Engineer: The target is a single-stranded DNA-binding protein from Bacteroidota, with this sequence: MIKLQIVGNLGADCIQKEVNGKNVINFNVAHTEKFKDAQGNLKERTTWVNCAYWTDRTAVAQYLKKGKQVYVEGTPEAEAYTNKDNQPAATLRMRVRDLQLLGGNTDGSQGSAGSYSSSSSSSSSGTGYNSTSGSPASVQMEDAADDLPF

Our starting design is a 76-residue minibinder: SYYERLIRRFDREVDRSIRAGMLKRELKARSMDFQFFFMERLMNDPGLSVAERGHYQEDLQAAAERAQDKIRLVHN

Predicted structure:
Amino acid sequence: MIKLQIVGNLGADCIQKEVNGKNVINFNVAHTEKFKDAQGNLKERTTWVNCAYWTDRTAVAQYLKKGKQVYVEGTPEAEAYTNKDNQPAATLRMRVRDLQLLGGNTDGSQGSAGSYSSSSSSSSSGTGYNSTSGSPASVQMEDAADDLPF
Amino acid sequence: SYYERLIRRFDREVDRSIRAGMLKRELKARSMDFQFFFMERLMNDPGLSVAERGHYQEDLQAAAERAQDKIRLVHN
Repeated sequence: MIKLQIVGNLGADCIQKEVNGKNVINFNVAHTEKFKDAQGNLKERTTWVNCAYWTDRTAVAQYLKKGKQVYVEGTPEAEAYTNKDNQPAATLRMRVRDLQLLGGNTDGSQGSAGSYSSSSSSSSSGTGYNSTSGSPASVQMEDAADDLPF
Repeated sequence: SYYERLIRRFDREVDRSIRAGMLKRELKARSMDFQFFFMERLMNDPGLSVAERGHYQEDLQAAAERAQDKIRLVHN
């Protein structure tokens, strides 16, 4: 048995698709870990996992929003590419077998919220571009000071 | 490209924010907010190939590391 497990937060709202008559929910999960480098400096590293959840129970998609904390486990897959240094590299993917929604009161931050969960309340309505069925043009690609965190 | 411009702007804004005396805690939070924003755009961009998506994700990783190194030296 090969299994990958991750606890982390979604980087964007999930995308639900139908492929060959089957439903898939796609999302990515970020996990940040702390470690010390060779000089003893405390560092953080964020690992992103691209998840595909094949399920007929698609109601869960309404909860898979940017910033949501989840536990996900499943079969790991490496997706290979050639990086800018002309070296082999890979992104980490997972075929989800089990998904659990964590921090159920993240939006219930009537108390003190977790450090990052407050940004999960970003406009969930912002990705409705599929409503214009004829033009899936890239989402807003403006570089100015629009909605950038900085 | 759009993503390369986002990275350059992020690098600049980290430097500006440190010079302006932004608290270490806030610098870390904003760096993380940028990473989520960048990944949202990257993952929702239908015009990117697998390799392009990987390249920009590497760029983000490198930018996050640069910011982390700078922020670690902040004392406030």

Where does it sit?

Analyst: Its three helices meet the target's strands, nearby loops and acidic C-terminal tail. The structures are predicted, and every change in binding is computed from them rather than measured.

Engineer: Each candidate builds on the incumbent, the best design so far. Which way, if any, does N44→Y move binding?

Analyst: Downward, by prediction, so the starting design stays. N44 on helix 2 grazes target A12 and I15. With tyrosine, the binder cannot be placed reliably, leaving the cause unclear.

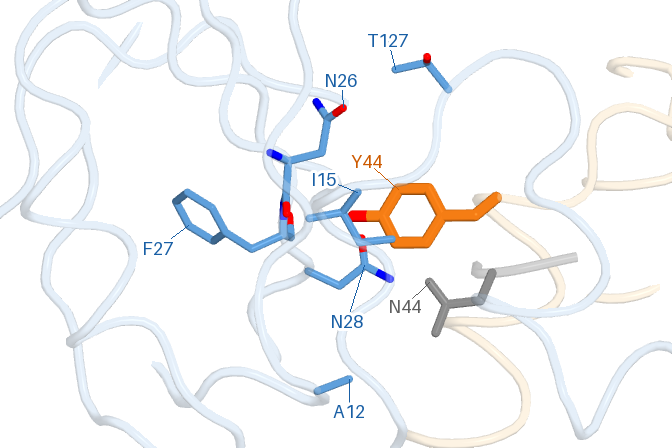
N44→Y near target A12, I15 and N28, with the old side chain gray, the new one orange and target residues blue. Throughout, dashed lines are the polar contacts of just the one model drawn; the discussion ignores those that don't recur across predictions.

Engineer: Is the effect of M43→R on affinity positive, negative or null?

Analyst: About null, as modelled, so methionine stays. It skims target I15, N28 and N50, whereas arginine settles against I15. Binder M32 gains contact with target W48 while binder E40 loses its salt bridge to target K66, perhaps an even trade.

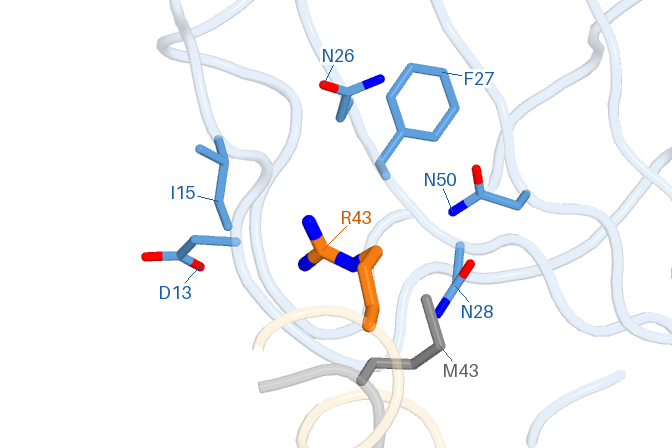
M43→R beside target I15, N28 and N50.

Engineer: How does E58→D compare with the incumbent?

Analyst: It probably matches it, and isn't kept. The shorter acid on helix 3 retains the hydrogen bond to target Y81 but loses the packing against it as the binder shifts. The hydrogen bond may matter more.

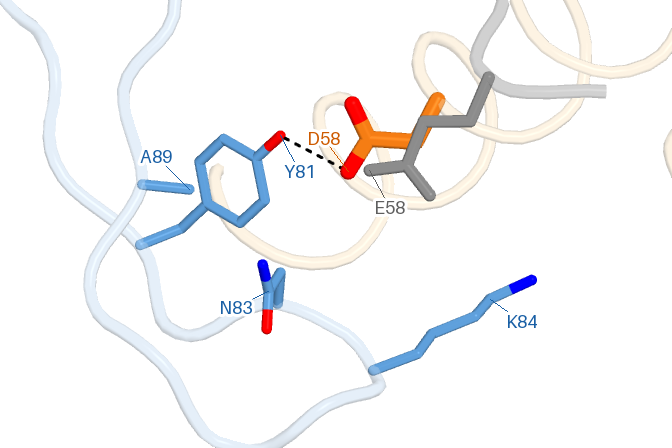
E58→D with target Y81, N83 and K84.

Engineer: True or false: Y2→F with D45→I strengthens binding.

Analyst: False; predicted binding is far weaker, and both are dropped. Y2 only brushes target D143, and loop residue D45 has no lasting partner. The candidate's placement is uncertain, so contacts cannot explain the drop.

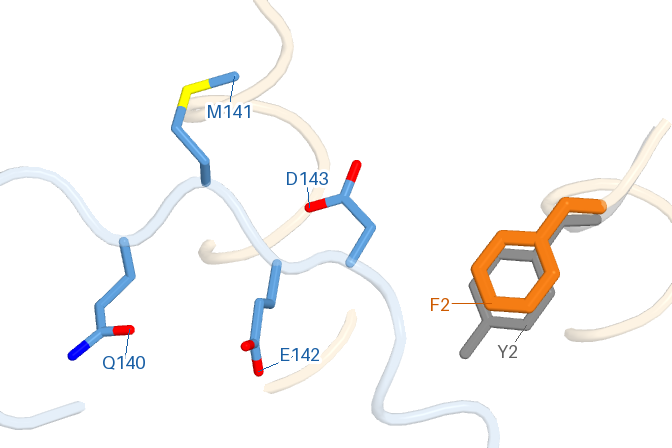
Y2→F near target M141, E142 and D143.

Engineer: In what direction does F36→N move binding?

Analyst: Upward in the prediction, making this the incumbent. On helix 2, phenylalanine lies against target N9, L10, G11 and W48; asparagine keeps only G11 and W48. Binder E40 also loses its bridge to target K66. Those losses don't explain a gain, but a smaller, neutral polar group may suit this spot.

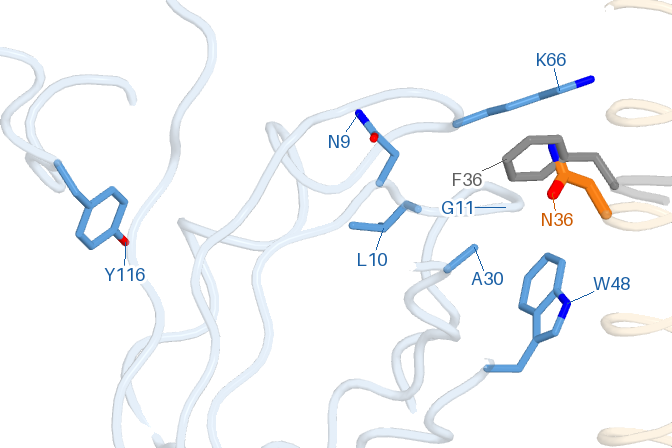
F36→N among target N9, L10, G11 and W48.

Engineer: Is D59→T positive, negative or null for affinity?

Analyst: Strongly negative, as computed, so D59 stays. Its salt bridge to target K84 disappears, and uncharged threonine finds no stable partner. Binder H55 also leaves target Y81, while binder F34 trades target F150 for L148. The charge pair plausibly anchors helix 3.

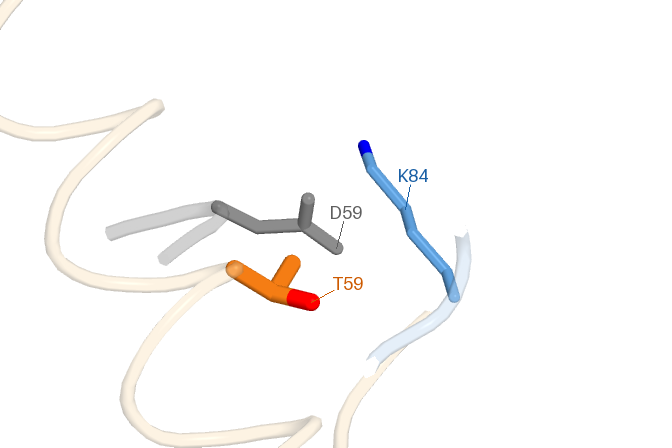
D59→T beside target K84.

Engineer: Evaluate N36→E against the incumbent.

Analyst: It probably underperforms, so N36 remains. Glutamate keeps the contacts with target G11 and W48 and adds a salt bridge to K66. Stripping water from a charge here may cost more than the bridge repays, consistent with asparagine beating both an acid and a bulky ring.

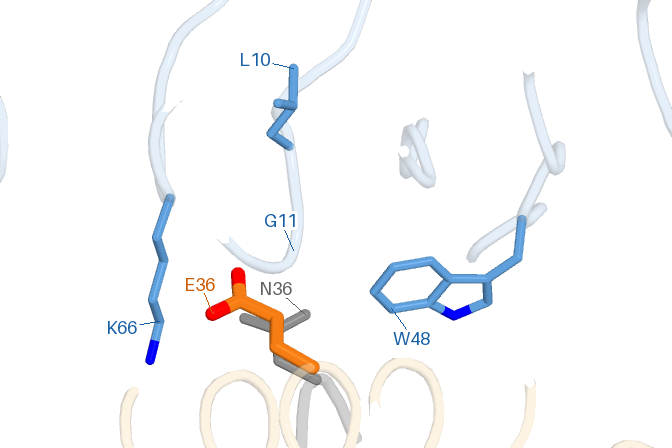
N36→E with target G11, W48 and K66.

Engineer: True or false: M43→F with H55→N strengthens binding.

Analyst: True, predicted binding improves, and both carry forward. In the incumbent, M43 rests on target N28 and N50; the broad phenylalanine ring also reaches N26. N55 keeps histidine's contacts with target Y81, N83 and K84, but hydrogen-bonds to the backbone of K84 instead of T82. The binder shifts too, and neither mutation can claim the gain alone.

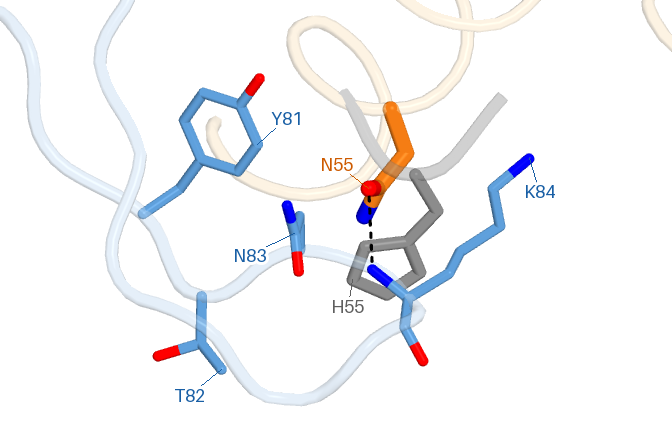
H55→N alongside target Y81, T82, N83 and K84.

Engineer: Which way does E40→H move binding?

Analyst: Upward, as modelled, giving a new incumbent. Glutamate touches target A12 but no longer pairs with K66; histidine spans A12 and I15. Replacing an unpaired acid with a ring may suit these nonpolar neighbours. The binder also repositions, its Q61 hydrogen-bonding to the backbone of target T46 and its R53 approaching the similarly charged target R93.

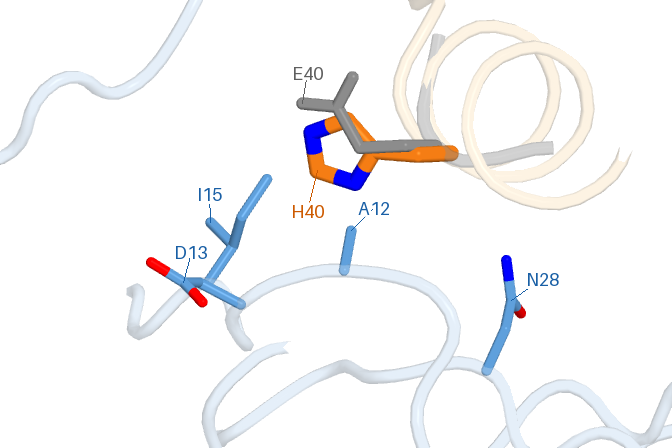
E40→H near target A12, D13 and I15.

Engineer: What is the effect of S17→A on affinity?

Analyst: Essentially null, by prediction, so serine stays. Neither side chain at this helix 1 position makes lasting contact with the target.

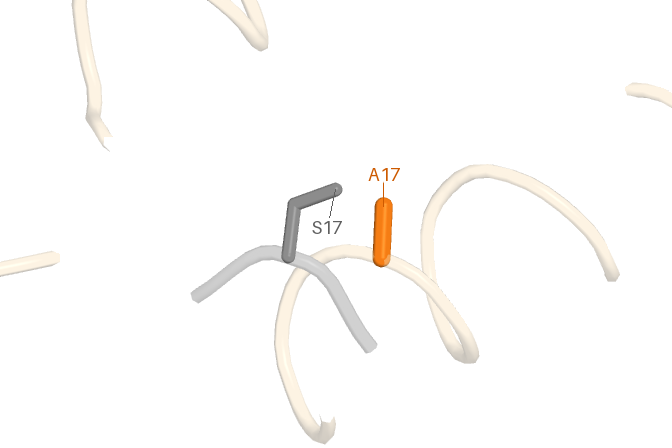
S17→A, with no target residue close enough to draw.

Engineer: How does R5→F fare against the incumbent?

Analyst: It probably ties, and isn't adopted. Arginine leans on target M141, while phenylalanine engages nothing consistently. Binder Q61 also loses its bond to target T46, suggesting neither interaction is essential.

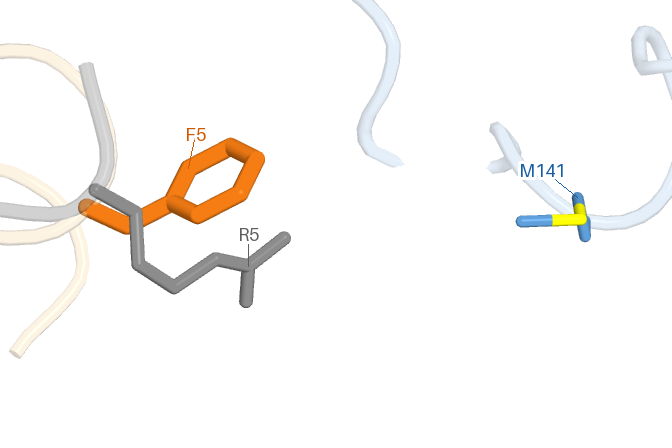
R5→F beside target M141.

Engineer: True or false: R9→L with A51→F strengthens binding.

Analyst: False; computed binding falls sharply, and neither is kept. R9 hydrogen-bonds to the backbone of target A144 and lies against A144, L148 and F150; leucine merely grazes the latter two. Binder position 51 goes from brushing target Y81 to resting on T82, and binder Q61 loses its bond to target T46. A looser hold on the tail may contribute, but either mutation could be responsible.

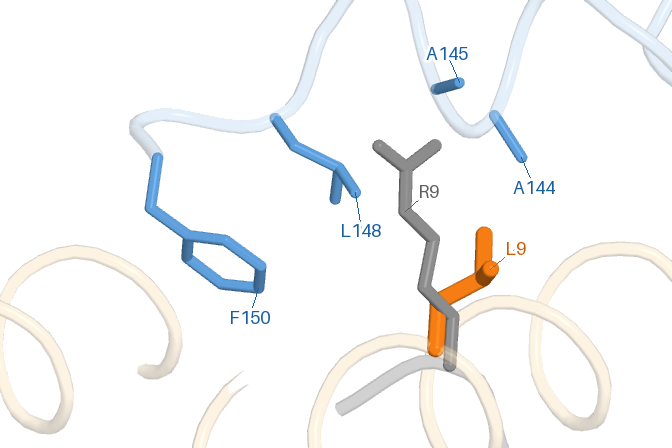
R9→L with target A144, L148 and F150.

Engineer: Where do D33→E and R72→N together move binding?

Analyst: Upward, by prediction, and both join the incumbent. The longer E33 keeps contact with target P149 and reaches K66 for a salt bridge. Binder R72 touches target N41 but sits near the positive K43; neutral asparagine only skims L42 and K43. Added attraction, relieved repulsion or both could account for it.

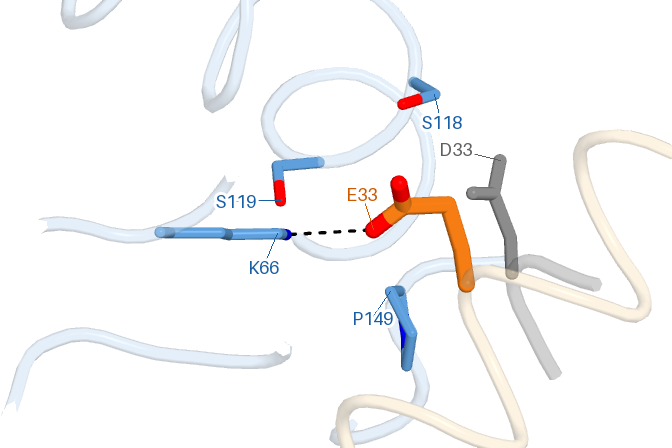
D33→E near target K66 and P149.

Engineer: Is R9→K positive, negative or null?

Analyst: Roughly null for predicted affinity, so arginine stays. In this incumbent it pairs with target D147; lysine pairs with D146, and both touch L148. Binder E33 and F37 lose contact with target P149 and L148, respectively. Either long, positive side chain seems to suit the acidic tail.

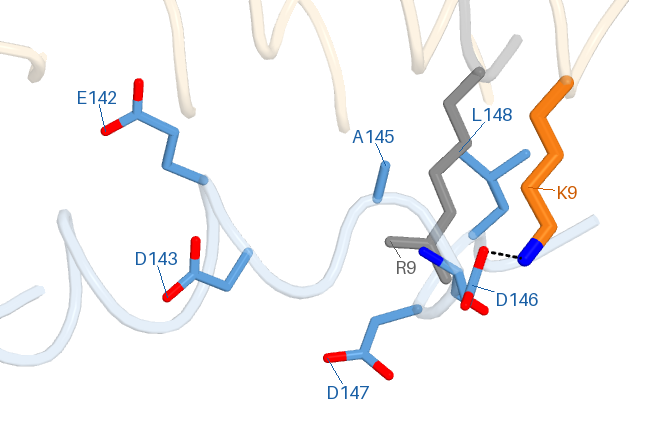
R9→K beside target D146, D147 and L148.

Engineer: Evaluate V50→G against the incumbent.

Analyst: It probably falls short, so valine remains. V50 presses against target E79, which glycine hardly reaches, although binder R41 gains contact with target M141. Glycine removes packing surface and may also loosen helix 3.

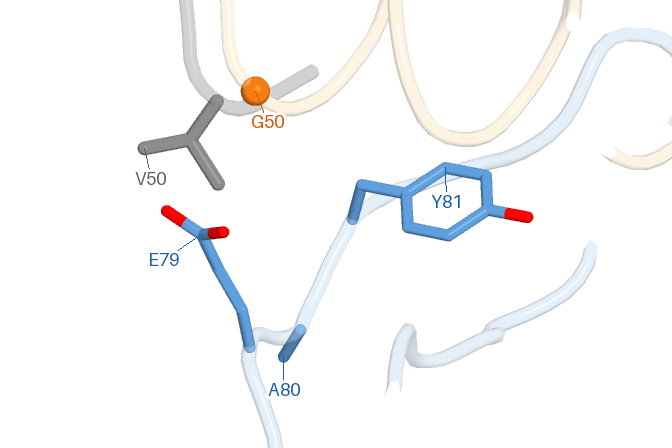
V50→G near target E79, A80 and Y81.

Engineer: True or false: V14→F with Q68→N strengthens binding.

Analyst: False; modelled binding is essentially unchanged, and the incumbent stands. F14 loses valine's contact with target F150. The shorter N68 still touches target E44, but gives up K43 and the hydrogen bond to E44's backbone. As the binder shifts, its L6 and F37 leave target L148, and its H40 leaves target I15. Possibly compensating, binder E13 meets target L148, binder K28 pairs with target E44, and binder Q35 hydrogen-bonds to target W48.

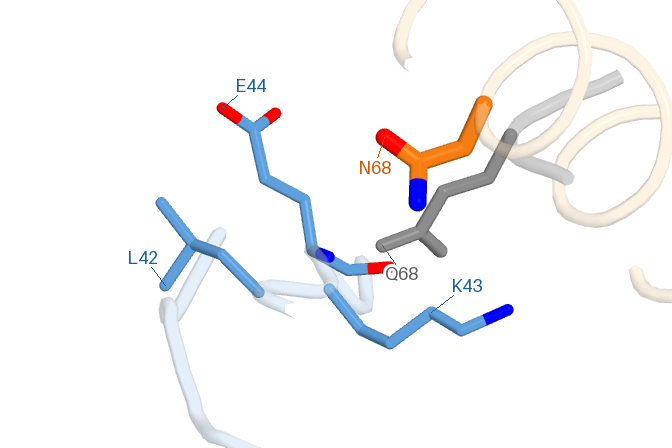
Q68→N alongside target L42, K43 and E44.

Engineer: Which way do R30→P and Q35→F move binding?

Analyst: Steeply downward, as predicted, so both are discarded. R30 rests against target F150, and binder Q35 lightly touches target T46 and W48. No dependable arrangement emerges for the candidate. Proline may disrupt helix 2, though its effect cannot be separated from phenylalanine's.

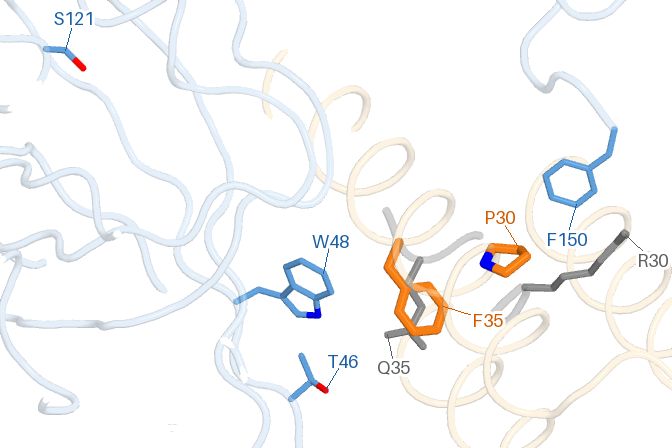
R30→P and Q35→F with target T46, W48 and F150.

Engineer: Which design is best overall?

Analyst: The one carrying D33→E, F36→N, E40→H, M43→F, H55→N and R72→N. It is predicted to bind far better than the start, with a confidently modelled interface: SYYERLIRRFDREVDRSIRAGMLKRELKARSMEFQNFFMHRLFNDPGLSVAERGNYQEDLQAAAERAQDKINLVHN

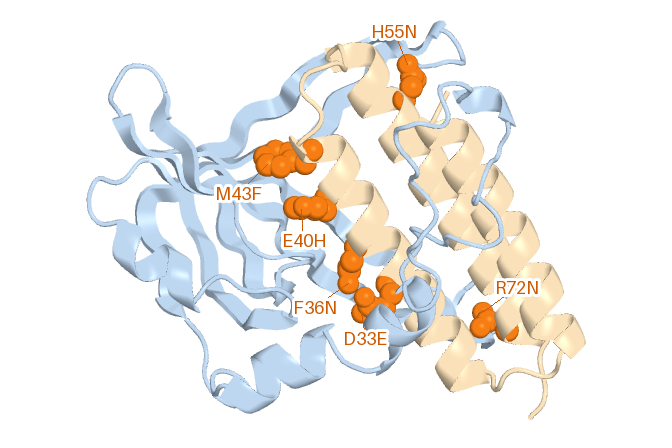
The final complex, with the target pale blue, the binder pale orange and side chains that differ from the start as orange spheres.

Engineer: What does this target want from a binder?

Analyst: Along helix 2, the predictions favor a small, neutral polar residue at 36 against target G11 and W48, with binder M32 and M39 also meeting W48. They favor histidine at 40 over target A12 and I15. A ring at 43 and a longer acid at 33, reaching target K66, have support only alongside other mutations.

On helix 3, they favor an acid at 59 for target K84, packing at 50 against target E79, and polar residues at 55 and 58 around target Y81. The target's tail appears to suit a long, positive residue at binder position 9, with binder L6, F10, F34 and F37 covering its nonpolar end.

The predictions argue against phenylalanine or glutamate at binder position 36, tyrosine at 44, glycine at 50, removing the charge at 59 and, less certainly, proline within helix 2.